# Editing a nanobody against a CBS domain-containing protein

Target, a CBS domain-containing protein from Nitrospirota: MAGSGGPIQRPLAMMMRPITRTVHPDDTLLAVARQLRDARVGAMLVADHGDYVGIVSEADLVRKAMASGAAAEQVMARSVMSAPVMTIDIARSAHEASDVMAERGIRHLVITEEGRVVGMISVRDLLRYFKNWGTL

Starting nanobody binder, numbered sequentially rather than by an antibody scheme: QVKLEESGGGLVQAGRSLRLSCAASEHIFRFVAMGWFRQAPGKERESVAVILIERDSTSYADSVKGRFTISRDNAKKTLYLQMNSLKPEDTAVYYCAANVVGPEPYTSWGQGTQVTVSS

This is the structural model for those sequences.
Amino acid sequence: MAGSGGPIQRPLAMMMRPITRTVHPDDTLLAVARQLRDARVGAMLVADHGDYVGIVSEADLVRKAMASGAAAEQVMARSVMSAPVMTIDIARSAHEASDVMAERGIRHLVITEEGRVVGMISVRDLLRYFKNWGTL
Amino acid sequence: QVKLEESGGGLVQAGRSLRLSCAASEHIFRFVAMGWFRQAPGKERESVAVILIERDSTSYADSVKGRFTISRDNAKKTLYLQMNSLKPEDTAVYYCAANVVGPEPYTSWGQGTQVTVSS
């Protein structure tokens, strides 16, 4: 059965961000917001005992906490995170990642290699890749 | 701004070998991944081989598995592509690329080096 090994292999590897920081399910949203600010990212993985249990984004903070009037120091990441994490295999193309994000209405995907998390990619990362395509 | 410079291309007979080099202006440990890509006339650019730097894991296009080997020399800031058992269909411009870490990550591309395989 051929067909999964198309001409573009590992283009996600060339644009993904490494996982260098995570937050804990019991971190307050204030702590999460500070981590997002300091890392200059729009989303961060939520890790518990070596497992990635969810993803929390700037949109989650706005839509699920601030819009409801919740105090950022009183709400925990587990309460607003998206779970389970949405993944895409590193061998899939940037176009496939874009399609998944559009179909699911999400702005971030976790990149896996043989089931192991190796990075994360955002809509902004995809736009950067497509915009910089022939500028060499 | 990371610069990448390919070298080692040329004209070679089918069945022979060639090694491409890609010199980087920065230490390779600063990259998430590096890879070799190629573009034949009238075709889209395609991935040939990719290495994830921290994990040192490699992958290859089906068409080159068993013939090509990606490797690196951290001290020389150089990525290599060893191309054995070359075929005319390997004829293309070969590009080196790196996924550069930073506050605003980006992909750096080299200028390309021509590989022409004659029958």

All structures and binding changes here are computed predictions, not observations.

## Trial 1: p.Val32Tyr, p.Asn99Met

Q: Do p.Val32Tyr and p.Asn99Met improve predicted binding?

A: No, it falls sharply, and the starting design remains the parent. In CDR1, Val32 rests against target Met16 and Pro18. In CDR3, Asn99 hydrogen-bonds to the backbone of target Ala13, Met14 and Met16. The variant has no reliable pose. Methionine cannot replace those bonds and tyrosine may crowd its neighbours, but either edit could be responsible.

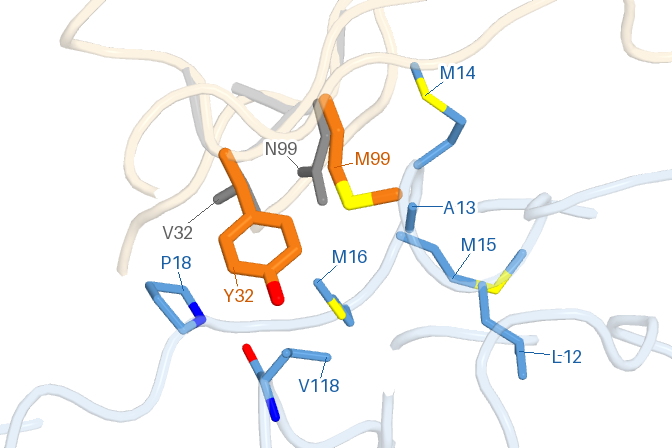
Edits p.Val32Tyr and p.Asn99Met overlaid on the parent's pose near target Ala13, Met14, Met16 and Pro18, with old side chains gray, new ones orange and target residues blue. In every panel, a dashed line is a polar contact in that particular model; the text goes by what most predictions agree on, which may be fewer bonds.

## Trial 2: p.Arg55Phe

Q: Does p.Arg55Phe make a weaker predicted binder?

A: No, a stronger one, which becomes the parent. In CDR2, Arg55 touches target Val118 but brings its positive charge close to target Arg116. Phenylalanine packs against both, probably replacing repulsion with a useful nonpolar contact.

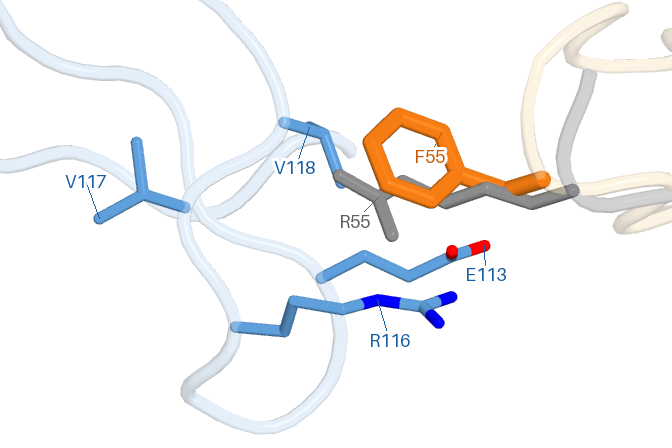
Edit p.Arg55Phe beside target Arg116 and Val118.

## Trial 3: p.Val101Ile, p.Pro103Tyr

Q: Judge the variant with p.Val101Ile and p.Pro103Tyr: does predicted binding drop?

A: Yes, steeply, so the parent stays. In CDR3, Val101 lies against target Pro18, while Pro103 grazes target Arg40. No dependable pose emerges. Extra bulk or the loss of proline's rigidity might disturb the loop.

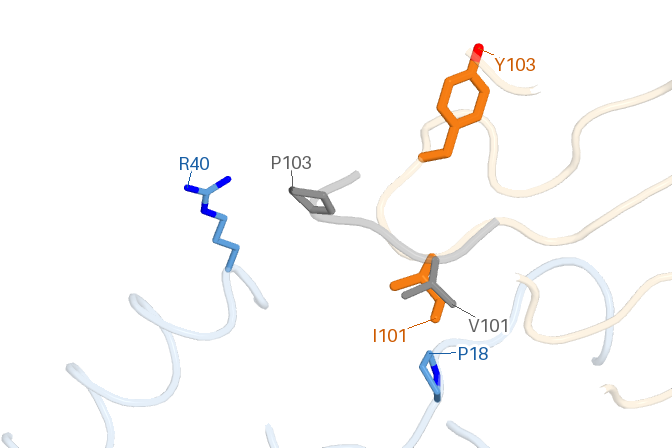
Edits p.Val101Ile and p.Pro103Tyr overlaid on the parent's pose near target Pro18 and Arg40.

## Trial 4: p.Phe55Tyr

Q: Is p.Phe55Tyr predicted to improve binding?

A: No, the variant fares far worse and is discarded. Tyrosine still meets target Arg116 and Val118, but the pose shifts and framework Phe37 loses target Ile8. The added hydroxyl may be hard to accommodate, though the contacts do not explain so large a loss.

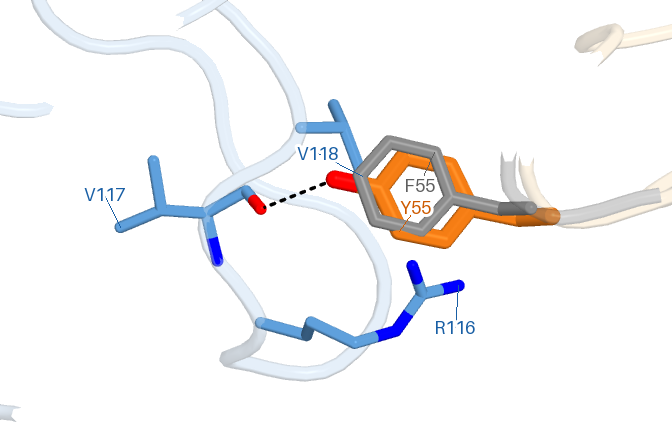
Edit p.Phe55Tyr beside target Arg116 and Val118.

## Trial 5: p.Leu52Phe, p.Ser57Arg, p.Pro105Gln

Q: Do p.Leu52Phe, p.Ser57Arg and p.Pro105Gln weaken modelled binding?

A: Yes, greatly, and none is kept. In CDR2, Leu52 nestles among target Met16, Ile90 and Val118, and Ser57 hydrogen-bonds to target Glu113. In CDR3, Pro105 contacts target Arg17 and Arg128. The variant cannot be placed reliably, perhaps because all three replacements need more room.

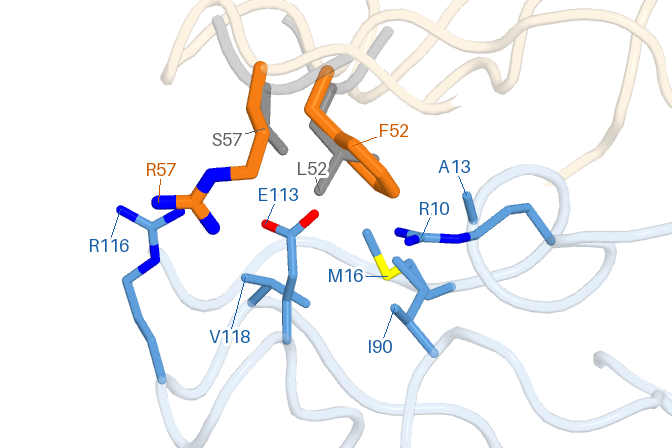
Edits p.Leu52Phe and p.Ser57Arg overlaid on the parent's pose near target Met16, Ile90, Glu113 and Val118.

## Trial 6: p.Leu52Phe, p.Ser57Ala, p.Glu104Arg

Q: With p.Leu52Phe, p.Ser57Ala and p.Glu104Arg, does computed binding drop?

A: Yes, heavily, so the parent stands. The pose is again uncertain. Alanine lacks the hydroxyl that bonds to target Glu113, and arginine reverses the charge of CDR3's Glu104, which forms a salt bridge with target Arg124. Phe52 recurs from the previous trial, making it suspect, but it is not isolated.

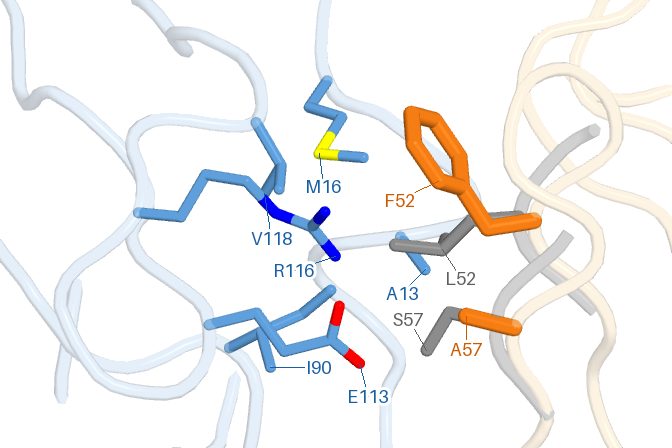
Edits p.Leu52Phe and p.Ser57Ala overlaid on the parent's pose near target Met16, Ile90, Glu113 and Val118.

## Trial 7: p.Gly102Thr, p.Thr107Val

Q: Do p.Gly102Thr and p.Thr107Val raise predicted affinity?

A: Yes, and both CDR3 edits carry forward. Gly102 brushes target Arg17, whereas Thr102 makes no lasting contact. Thr107 hydrogen-bonds to target Met14's backbone; the similarly shaped but nonpolar valine instead packs against target Met14 and Trp133. Binder Glu104 also gains salt bridges to target Arg17 and Arg128. Both the packing and the bridges may help, and neither edit can claim sole credit.

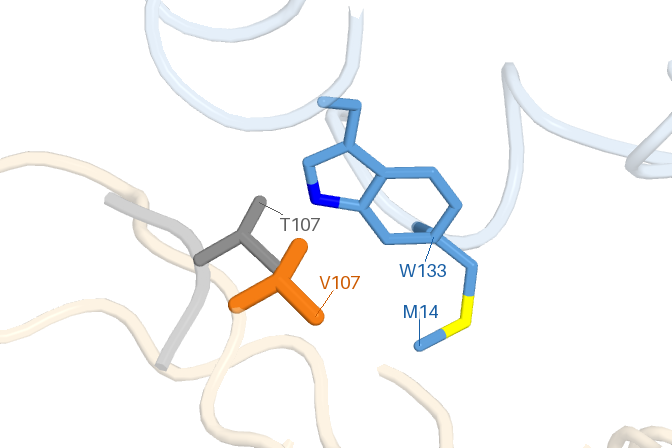
Edit p.Thr107Val beside target Met14 and Trp133.

## Trial 8: p.Ser59Asn, p.Glu104Asp, p.Tyr106His

Q: Do p.Ser59Asn, p.Glu104Asp and p.Tyr106His make a weaker predicted binder?

A: No, a stronger one, the new parent. CDR2's Ser59 hydrogen-bonds to target Arg10, while Asn59 only skims target Ile90 and Glu113. Shortening Glu104 loses its salt bridges but also removes a close approach to negatively charged target Asp125. Neither residue at binder position 106 makes steady contact.

The pose shifts: framework Phe37 and Ser47 gain target Pro11, and Ser47 forms a backbone hydrogen bond with target Ile8 while losing its packing against target Gln9. This reseating may outweigh the lost bonds.

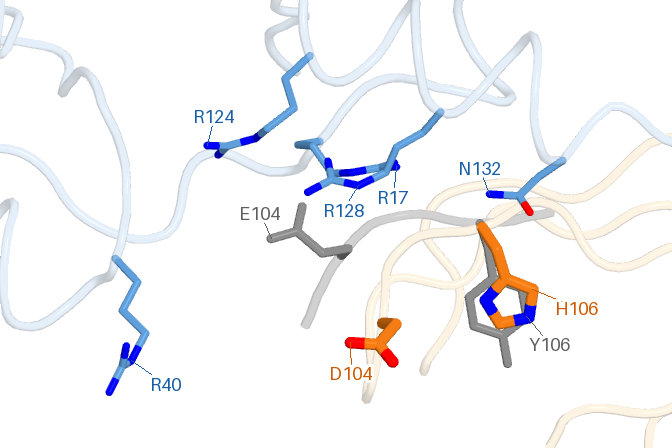
Edits p.Glu104Asp and p.Tyr106His near target Arg17, Arg124, Arg128 and Asn132.

## Trial 9: p.Leu52Val, p.Asn99Glu, p.His106Lys

Q: Judge p.Leu52Val, p.Asn99Glu and p.His106Lys together: does modelled binding drop?

A: Yes, sharply, and all are dropped. The variant has no trustworthy pose. Valine may fall short of the nonpolar patch that Leu52 covers, now including target Ala13. Charged glutamate cannot donate hydrogen bonds to the target backbone as Asn99 can. His106 has no steady contact to lose.

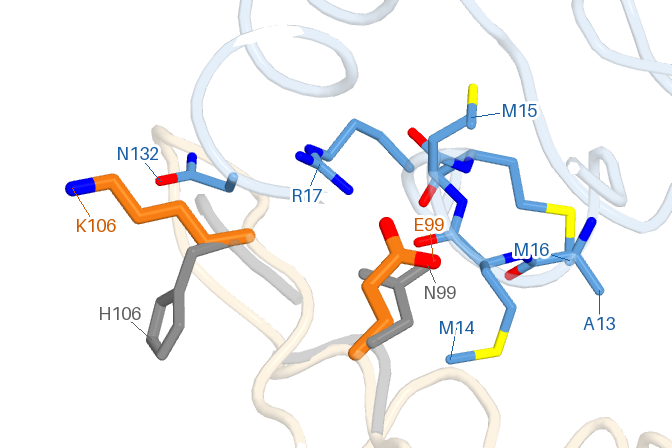
Edits p.Asn99Glu and p.His106Lys overlaid on the parent's pose near target Ala13, Met14, Met16 and Asn132.

## Trial 10: p.Phe55Ser

Q: Is p.Phe55Ser expected to improve binding?

A: No, it binds worse in the model, so Phe55 stays. Serine loses the packing against target Arg116 and Val118. Avoiding a positive charge is apparently not enough: the ring itself seems to contribute.

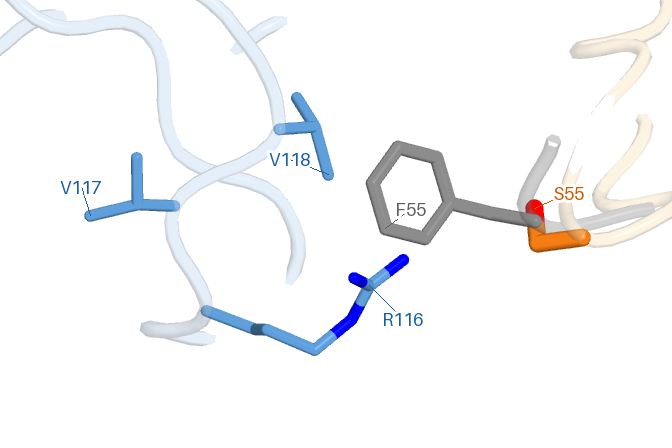
Edit p.Phe55Ser beside target Arg116 and Val118.

## Trial 11: p.Pro105Ile

Q: Does p.Pro105Ile weaken predicted binding?

A: Yes, greatly, and the parent stays. Proline sits against target Arg17 and Arg128. Isoleucine touches target Met15, Met16, Arg17 and Asp125, and binder Asp104 gains salt bridges to both arginines. These added contacts do not explain the loss; proline may matter for holding the loop's shape.

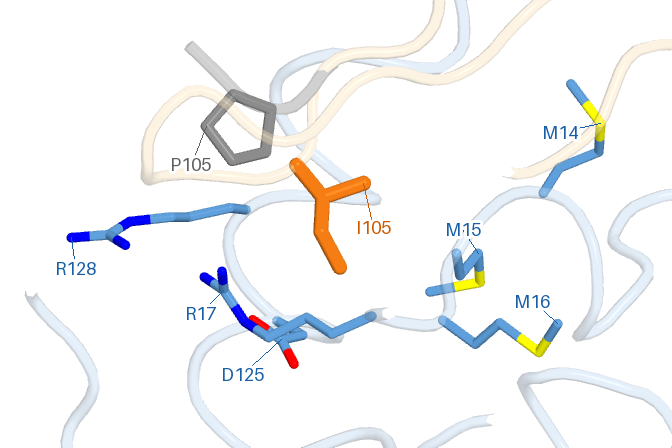
Edit p.Pro105Ile among target Met15, Met16, Arg17, Asp125 and Arg128.

## Trial 12: p.Gly35Lys, p.Val50Ile, p.Val107Leu

Q: With p.Gly35Lys, p.Val50Ile and p.Val107Leu, does computed binding drop?

A: Yes, steeply, so none is kept. CDR1's Gly35 grazes target Met14, CDR2's Val50 grazes target Pro11 and Ala13, and Val107 rests on target Met14 and Trp133. No reliable pose results. Every edit adds bulk, so crowding is plausible, though its source is unresolved.

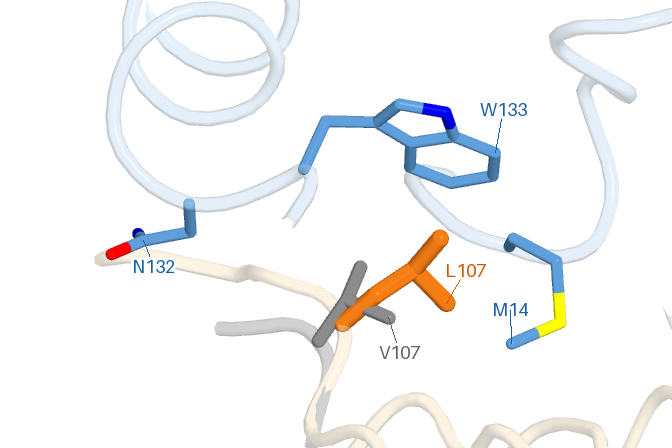
Edit p.Val107Leu overlaid on the parent's pose near target Met14 and Trp133.

## Trial 13: p.Val50Ser

Q: Does p.Val50Ser improve predicted binding?

A: No, it stays about the same, and the parent is retained. Serine swaps light contact with target Pro11 and Ala13 for hydrogen bonds to target Arg10. As the pose shifts, binder Phe37 trades target Pro11 and Trp133 for Ile8, and binder Ser47 bonds to target Pro7 and Gln9 instead of Ile8. Gains and losses seem to cancel.

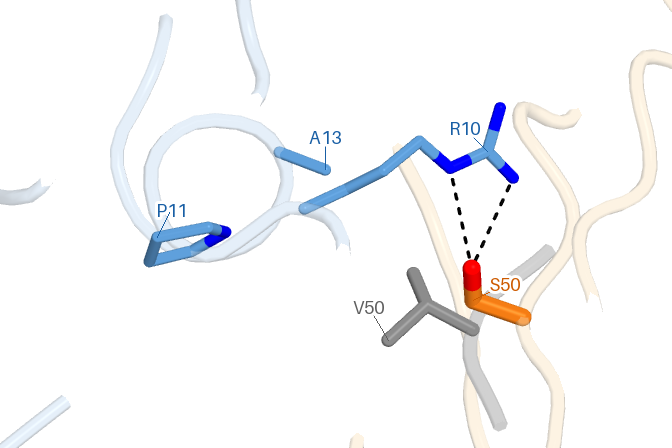
Edit p.Val50Ser beside target Arg10, Pro11 and Ala13.

## Trial 14: p.Val32Gln, p.Ser57Ala

Q: Do p.Val32Gln and p.Ser57Ala make a weaker predicted binder?

A: Yes, much weaker, so both are discarded. The variant cannot be positioned with confidence. Glutamine is long and polar for the nonpolar surface of target Met16 and Pro18, and alanine cannot hydrogen-bond to target Glu113. Either could matter.

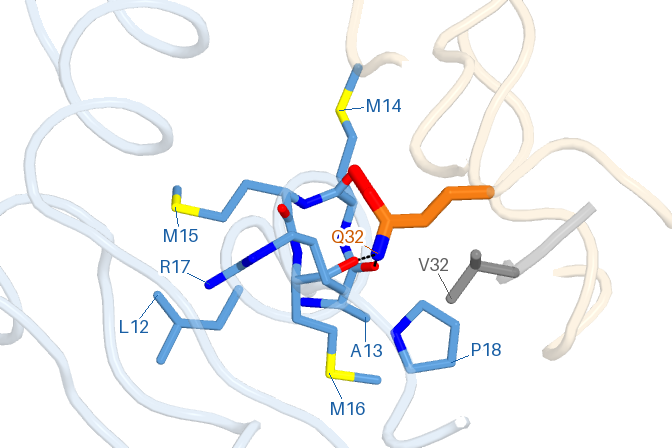
Edit p.Val32Gln overlaid on the parent's pose near target Met16 and Pro18.

## Trial 15: p.Pro105Asp

Q: Judge the p.Pro105Asp variant: does predicted binding drop?

A: Yes, it drops, and Pro105 stays. A negative charge might seem suited to target Arg17 and Arg128, but aspartate loses proline's packing and makes no stable contact. As with isoleucine, lost loop rigidity may contribute.

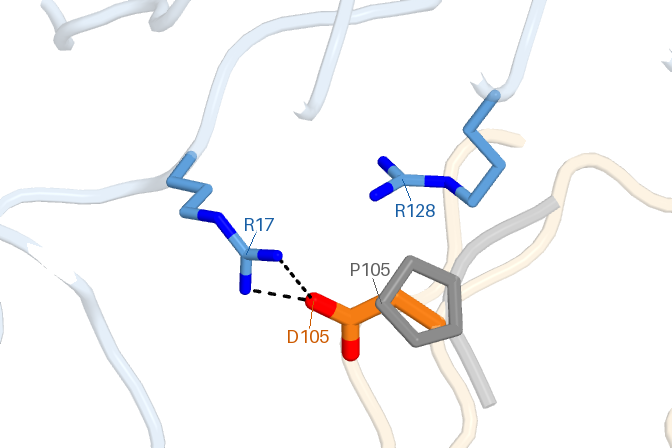
Edit p.Pro105Asp near target Arg17 and Arg128.

## The final design

The best design, from trial 8, carries p.Arg55Phe, p.Ser59Asn, p.Gly102Thr, p.Glu104Asp, p.Tyr106His and p.Thr107Val. It is predicted to bind far better than the start, with a confidently modelled interface.

Final sequence: QVKLEESGGGLVQAGRSLRLSCAASEHIFRFVAMGWFRQAPGKERESVAVILIEFDSTNYADSVKGRFTISRDNAKKTLYLQMNSLKPEDTAVYYCAANVVTPDPHVSWGQGTQVTVSS

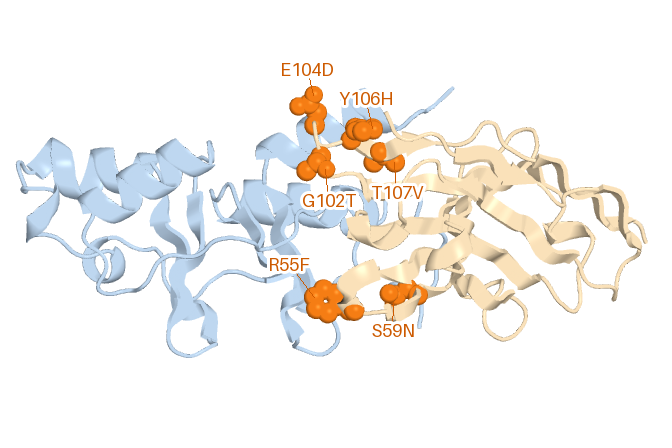
The final complex, with the target pale blue, the binder pale orange and side chains that differ from the start as orange spheres.

## What this target wants from a binder

The predictions favor closely fitting nonpolar side chains. The clearest cases are binder Phe55, against target Arg116 and Val118, and binder Pro105, against target Arg17 and Arg128. Avoid arginine, tyrosine or serine at 55, and isoleucine or aspartate at 105.

Evidence from combined edits is less certain. It favors binder Val32 and Val101 by target Pro18, Leu52 on the patch formed by target Ala13, Met16, Ile90 and Val118, and Val107 against target Met14 and Trp133. It also favors two compact polar residues: binder Asn99, bonding to the target backbone at Ala13, Met14 and Met16, and binder Ser57, bonding to target Glu113.

The framework also carries the modelled interface: Phe37 and Trp109 meet target Trp133, and Ser47 pairs with target Ile8's backbone. Binder position 50 tolerates valine or serine. Overall, the predictions discourage enlarging several interface residues at once, or assuming that extra salt bridges mean tighter binding.